# Fitting a nanobody to a patch of mixed charge and hydrophobicity

How do you cover exposed hydrophobic side chains while satisfying the charges around them? That is the problem on this pyridoxamine 5'-phosphate oxidase N-terminal domain-containing protein from an Omnitrophica bacterium. Its A6, L75, F77 and L143 share the site with basic R13, R73 and R152 and acidic E142 and D145.

All structures and binding effects here come from a prediction model, not from laboratory experiments.

Target, possibly one domain of the protein: MNLPLAVANFLKRQSFVIVSTLDEKGRIHSSAKGIVSIDEKGNIYIIDLYKKKTFKNLQNNRTISITAVDEKRFLGFSVKGKAKIVEKKDIPEIVIKEWDKKVVERISKRLIRHVQDQKENLLHPEAKFPLPEYLIVVEPQELVDLSPQELRKV

Starting nanobody: QVQLQESGGGLVQAGGSLRLSCAASRSLSGKLIMNWYRQPPGMQRELVATIYSGGDTDYADSVKGRFTISRDRARNTVYLQMNSLKPEDTGVYYCNAEDNANRRRPAKAYWGQGTQVTVSS

Predicted starting complex, target first:
Amino acid sequence: MNLPLAVANFLKRQSFVIVSTLDEKGRIHSSAKGIVSIDEKGNIYIIDLYKKKTFKNLQNNRTISITAVDEKRFLGFSVKGKAKIVEKKDIPEIVIKEWDKKVVERISKRLIRHVQDQKENLLHPEAKFPLPEYLIVVEPQELVDLSPQELRKV
Amino acid sequence: QVQLQESGGGLVQAGGSLRLSCAASRSLSGKLIMNWYRQPPGMQRELVATIYSGGDTDYADSVKGRFTISRDRARNTVYLQMNSLKPEDTGVYYCNAEDNANRRRPAKAYWGQGTQVTVSS
């Protein structure tokens, strides 16, 4: 399934998206994660920093959803699909570079807000940049428009 | 199937304005995302403006503040008001409709045939 470019751009602009997976009992686990990139086919690339519940769930069940809402704009989308795990050693270099850009950008904005510089211990990018542990690649299968029904009629 | 037909292109002086129209053959109900794309000479097609199913809009940085996308549901028409035109706005402008509720099929995208906009110095 190809995502509409407008939807892909919306998702990429979010600071984070809610990633939902299923555990072995069929219960939902949700976490906040950043999208690194979306390719031309609509595949969604998410780097995960830790091999915790999301990683365990995806090993047993590839079902995944990605949800984002911008309340102020009454705009939101949920993408349902199948995920695959790509181990650290197999993550494409371009995905790592996109991740590095996002991390540097986020750290730079944080440093600007801490104008007093008493937080210089946070200024060592190499020491503060978490290394990615694996990549989640989501193949979209269904897109849900979360905008209010009333706005779509007017 | 949705058929789209653009109109309103032409030659205009820099600083001028044009209004493009995109007539749809079926209702533009709240299920479609409507877009304007443009293709500058010798370049790839690029997204210019979007109006979402709920009416919110997005713009490329290069046109933000100068272009406005709008929709008239009664006339099944989407508009692109282009103000303060620059020579770099020259290109073929395409109307595009995308179904944002595909379940297990490739997304359906509908395209107009395009209308030429030429902005002279």

Numbering is sequential along each chain, not by an antibody scheme. Each round modifies the working design, the best nanobody so far.

## Round 1: N to L at position 35, Y to N at position 52

In CDR1, N35 grazes target A6. In CDR2, Y52 hydrogen-bonds to the A6 backbone and rests against target A6, L75 and F77. The pair is predicted to be strongly deleterious, with no reliable pose. Losing the ring over that hydrophobic patch is a plausible cause, though L35 may contribute.

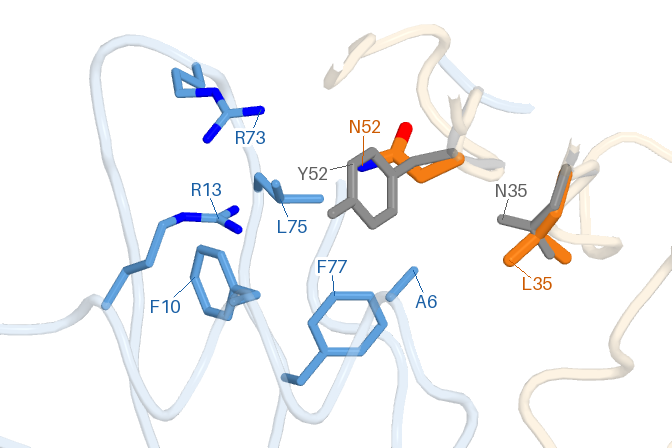
Y to N at position 52 and N to L at position 35, overlaid on the earlier pose near target A6, L75 and F77, with old side chains gray, new ones orange and target residues blue. Dashes in these pictures mark polar contacts in a single prediction; the text counts only contacts that most of the models share.

## Round 2: S to G at position 53

S53 in CDR2 hydrogen-bonds to target D145 and lies against target R152. The variant is much less likely to bind, by the model, and finds no convincing placement. Glycine removes the hydroxyl and loosens the backbone, and either could matter.

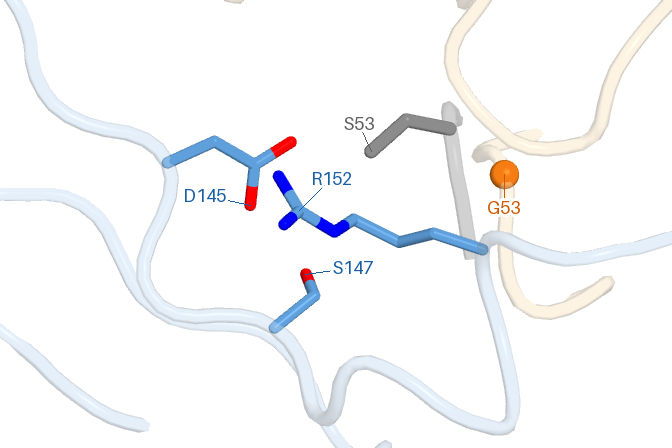
S to G at position 53, with target D145, S147 and R152.

## Round 3: S to A at position 53

The same serine, partner of target D145, becomes alanine. This underperforms badly in silico, without a settled pose. Alanine lacks glycine's flexibility, so the missing hydroxyl is the likelier explanation for both results.

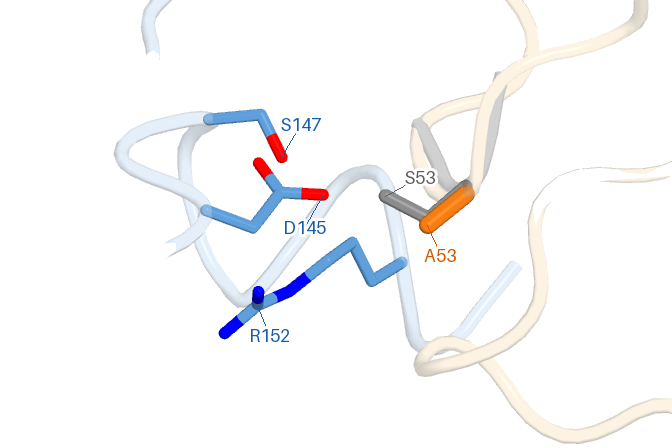
S to A at position 53, beside target D145, S147 and R152.

## Round 4: D to E at position 56, R to E at position 105

D56 in CDR2 forms a salt bridge with target R73, while R105 in CDR3 has no steady partner. The prediction is neutral, so the working design stands. E56 keeps the bridge, suggesting room for a longer acid, and E105 only brushes target M1. Binder N102 gains contact with target V144, but binder R73 and R103 lose their contacts with target R152 and E142, respectively.

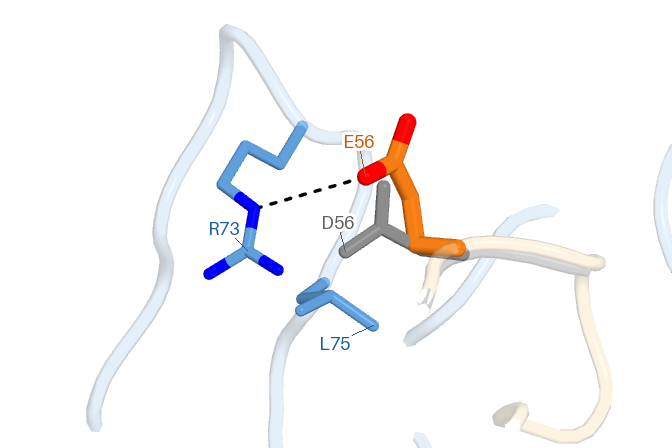
D to E at position 56, with target R73 and L75.

## Round 5: T to S at position 50, R to K at position 103

T50 in CDR2 touches target A6, and R103 in CDR3 lies along target E142. By the model, binding becomes far less likely, and no dependable pose emerges. Both replacements look conservative, but either the lost methyl or the lost guanidinium could be responsible.

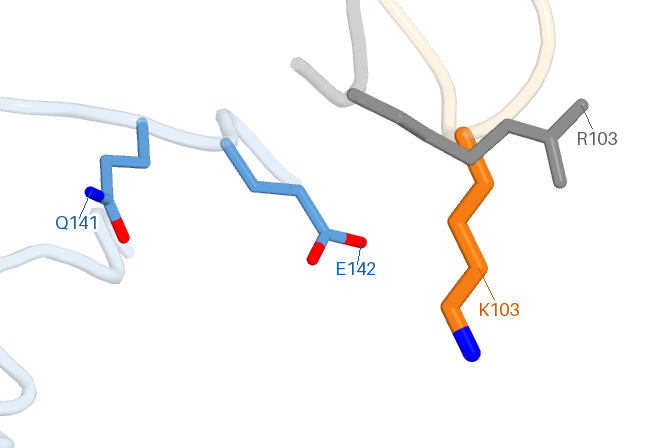
R to K at position 103, near target Q141 and E142.

## Round 6: G to K at position 30, Y to D at position 52

G30 in CDR1 just reaches target R152, and Y52 covers target A6, L75 and F77. The predicted effect is severely deleterious, leaving the placement uncertain. Aspartate puts charge on a hydrophobic patch, and lysine may be repelled by target R152 and K153. Their effects cannot be separated.

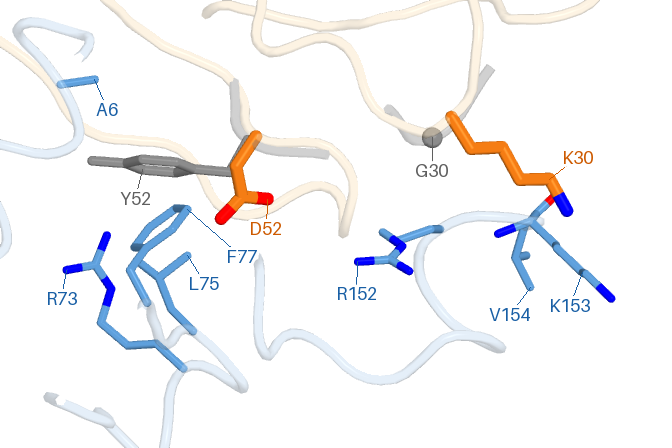
Y to D at position 52 and G to K at position 30, overlaid on the earlier pose near target A6, L75, F77 and R152.

## Round 7: D to Q at position 58, R to Y at position 103

D58 in CDR2 forms salt bridges with target R13 and R73, and R103 touches target E142. This variant heavily underperforms in silico and cannot be placed with confidence. Each replacement removes a charge complementary to its neighbours, so either might explain it.

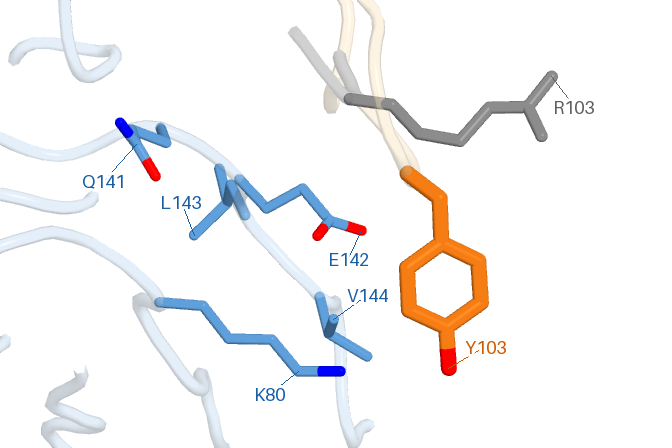
R to Y at position 103, near target K80, E142 and L143.

## Round 8: S to T at position 53, N to F at position 100

S53 and CDR3's N100 both hydrogen-bond to target D145, and they touch target R152 and L143, respectively. The pair is predicted to be beneficial and enters the working design. T53 keeps the serine's contacts and adds a hydrogen bond to target S147. F100 trades its hydrogen bond for packing against target F77, L143 and D145. Better polar anchoring and more hydrophobic burial could both help.

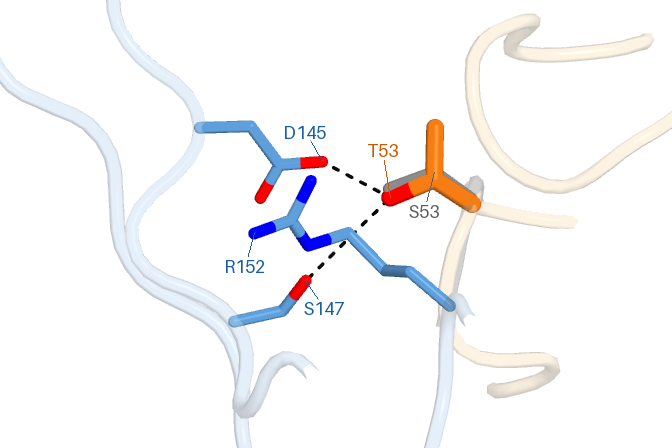
S to T at position 53, with target D145, S147 and R152.

## Round 9: T to I at position 53

T53 hydrogen-bonds to target D145 and S147 and touches R152. With isoleucine, the nanobody is far less likely to bind, by the model, and has no credible pose. Isoleucine keeps the branching but lacks the hydroxyl, which again points to that group as the requirement.

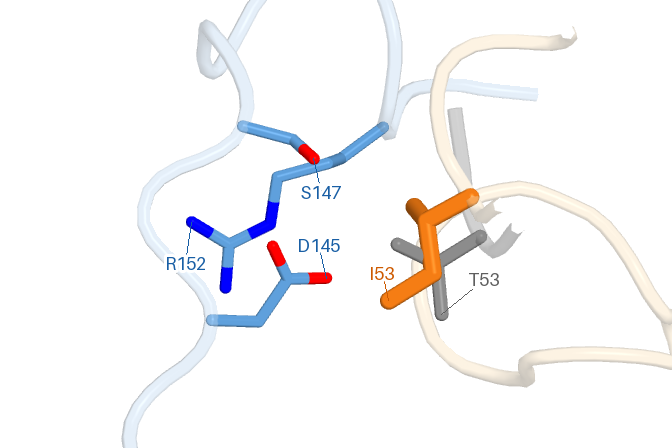
T to I at position 53, facing target D145, S147 and R152.

## Round 10: D to M at position 56

D56 both packs against target R73 and pairs with its charge. Methionine is predicted to be neutral and is not adopted. It keeps the packing, so this salt bridge appears dispensable. Binder R103 also gains a backbone hydrogen bond with target L143, while binder P106 leaves target M1.

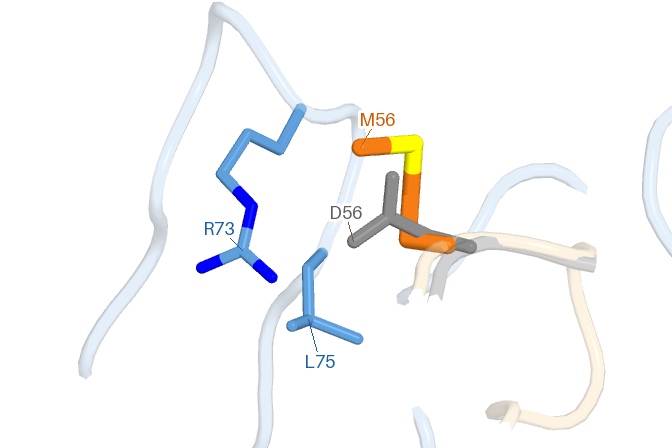
D to M at position 56, beside target R73 and L75.

## Round 11: D to I at position 58, F to L at position 100

D58 pairs with target R13 and R73, while F100 covers target F77, L143 and D145. In silico, the variant underperforms by a wide margin, with no trustworthy pose. Isoleucine may suit the arginines poorly, or leucine may cover less surface than the ring.

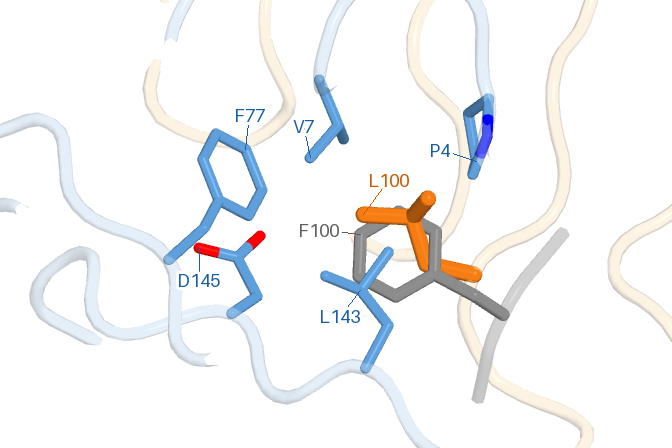
F to L at position 100, near target F77, L143 and D145.

## Round 12: S to N at position 29, D to L at position 56

S29 in CDR1 skims target V154, and D56 pairs with target R73. The combination is predicted to be highly deleterious, and its pose is unresolved. Since methionine is tolerated at 56, charge loss alone is an unlikely cause. Leucine's branching or the new N29 could be responsible.

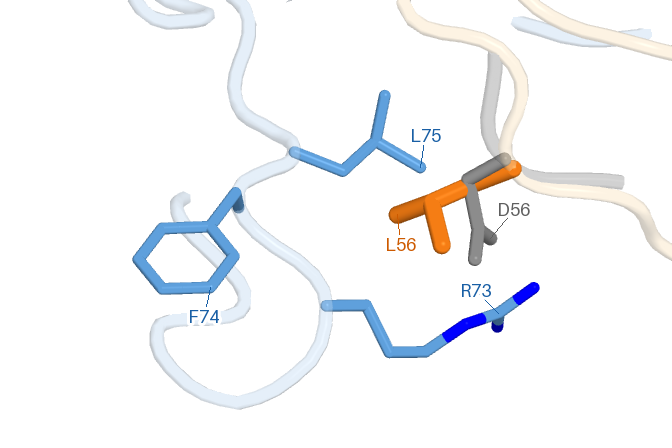
D to L at position 56, near target R73, F74 and L75.

## Round 13: R to Y at position 105

R105 makes only glancing contact with target M1. Tyrosine outperforms it in silico and is carried forward. Y105 packs against target N2, L3, P140, Q141 and E142 and hydrogen-bonds to the K41 backbone. Binder R103 and A107 gain backbone hydrogen bonds with target L143 and N2, respectively, and binder P106 moves from M1 to N2. The ring probably helps seat the whole loop.

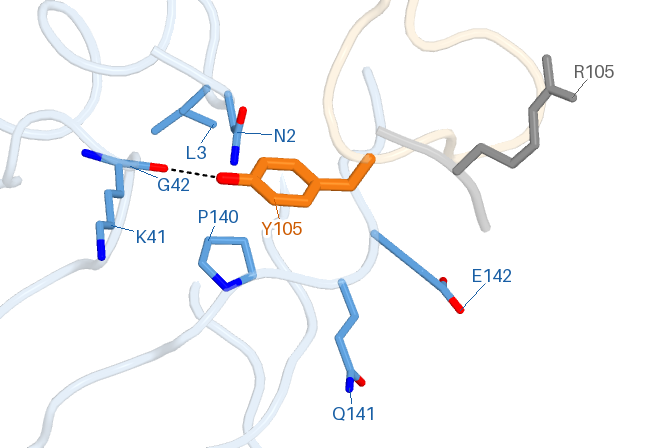
R to Y at position 105, with the old binder overlaid on the new pose near target N2, L3, K41 and P140 to E142.

## Round 14: G to T at position 30, Y to I at position 105

G30 grazes target R152, while Y105 lies between the target's N-terminus and P140 to E142. The modelled likelihood of binding is about unchanged, and neither replacement is kept. T30 remains marginal. I105 retains much of the packing, adds target L143 and forms a backbone hydrogen bond with target Q141, although binder A107 loses its contacts. An aliphatic side chain apparently can serve here too.

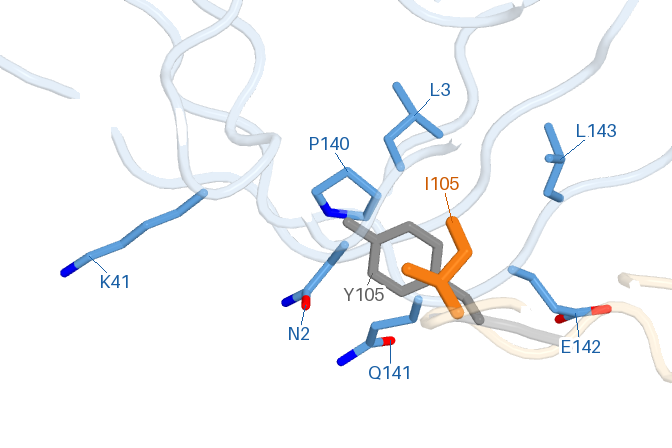
Y to I at position 105, among target N2, P140, Q141, E142 and L143.

## Round 15: D to Q at position 58, P to S at position 106

D58 bridges target R13 and R73, and P106 in CDR3 rests on target N2. The pair is predicted to be neutral and is left behind. Q58 merely packs against R13, and S106 has no steady contact. The pose shifts: binder T53 loses its bond to target S147, while binder R103 leaves E142 and bonds to the backbone of target D145 and S147. This may compensate for the lost bridges. Glutamine's tolerance here casts suspicion on Y103 in round 7, though the background differs.

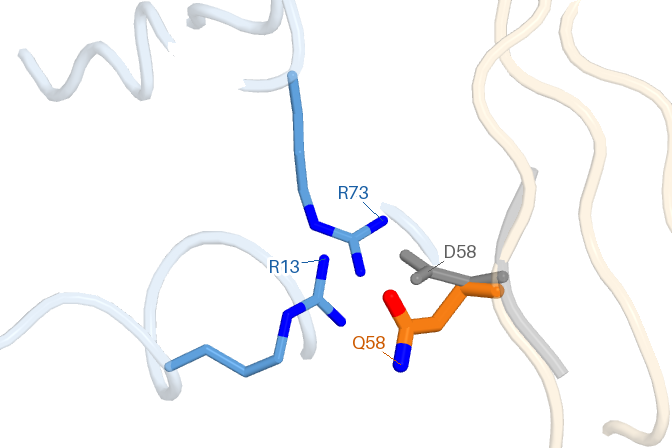
D to Q at position 58, with target R13 and R73.

## Round 16: G to V at position 30, P to Y at position 106

G30 sits at the edge of target R152, and P106 touches target N2. By the model, this variant is much less likely to bind. Yet V30 packs against target R152 and K153, and Y106 against target M1 to P4 and P140. Binder R103 loses its salt bridge to target E142 and its backbone bond with L143. The added bulk may displace CDR3, but the contacts do not settle the cause.

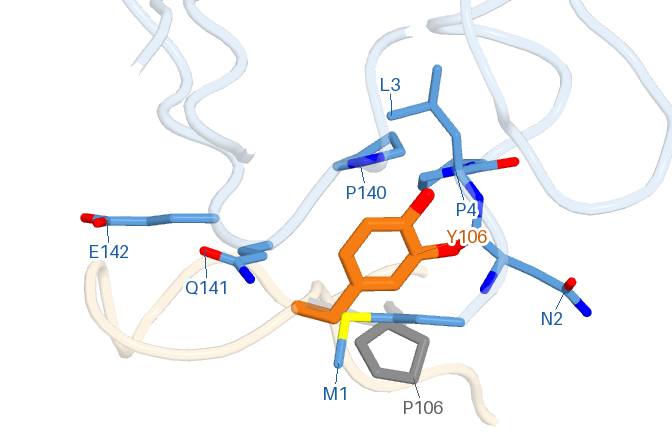
P to Y at position 106, near target M1 to P4 and P140.

## Round 17: Y to F at position 52, P to T at position 106

In the working design, Y52 packs against target A6, L75 and F77 without its original hydrogen bond, and P106 touches target N2. The pair outperforms the working design in silico, and both are kept. F52 preserves the packing, so the hydroxyl seems unnecessary, while T106 has no steady partner. Binder R103 leaves target E142 for a backbone bond with D145, binder G30 bonds to target R152, and framework L47 reaches target A6. Removing proline may let CDR3 resettle, but neither replacement is tested alone.

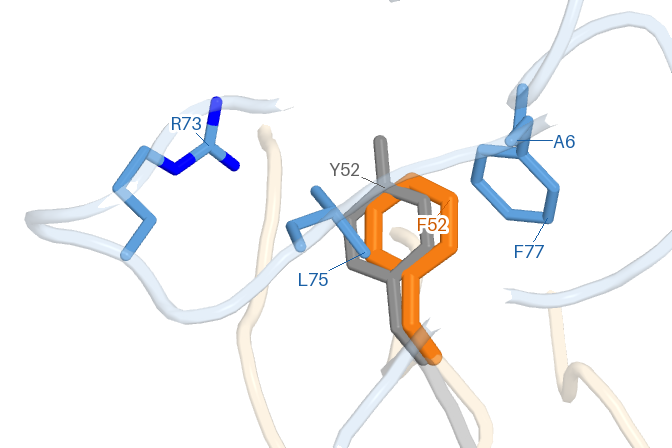
Y to F at position 52, with target A6, R73, L75 and F77.

## The resulting nanobody

Round 17 gives the best design, combining F52, T53, F100, Y105 and T106. It far outperforms the start in silico, with a confidently predicted interface. In this pose, binder R104 forms a salt bridge with target E142, and Y105 packs against target P4 and L143.

Final sequence: QVQLQESGGGLVQAGGSLRLSCAASRSLSGKLIMNWYRQPPGMQRELVATIFTGGDTDYADSVKGRFTISRDRARNTVYLQMNSLKPEDTGVYYCNAEDFANRRYTAKAYWGQGTQVTVSS

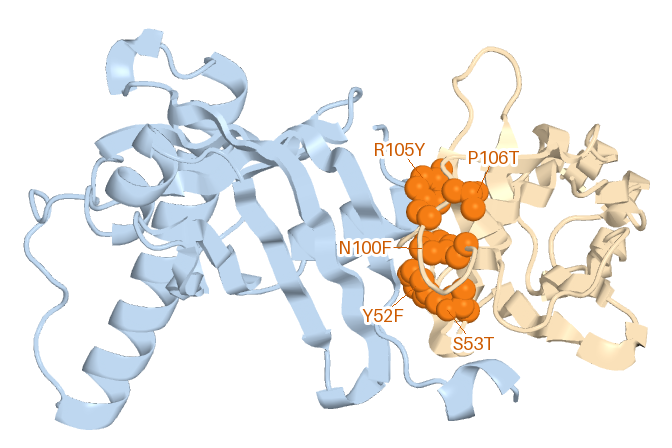
The final complex, with the target pale blue, the binder pale orange and side chains that differ from the start as orange spheres.

## What this target wants

The predictions favor an aromatic ring at binder position 52 over target A6, L75 and F77, and phenylalanine at 100 against F77 and L143. The clearest preference is a small hydroxyl side chain at 53, facing target D145. Position 105 suits tyrosine or isoleucine, with CDR3 making backbone bonds along target L143 to D145.

Acids at binder positions 56 and 58 complement target R13 and R73, although methionine at 56 or glutamine at 58 can be tolerated. Avoid glycine, alanine and isoleucine at 53. On the weaker evidence of paired replacements, also avoid small polar residues at 52, replacing R103, and adding bulk at 30 and 106 together.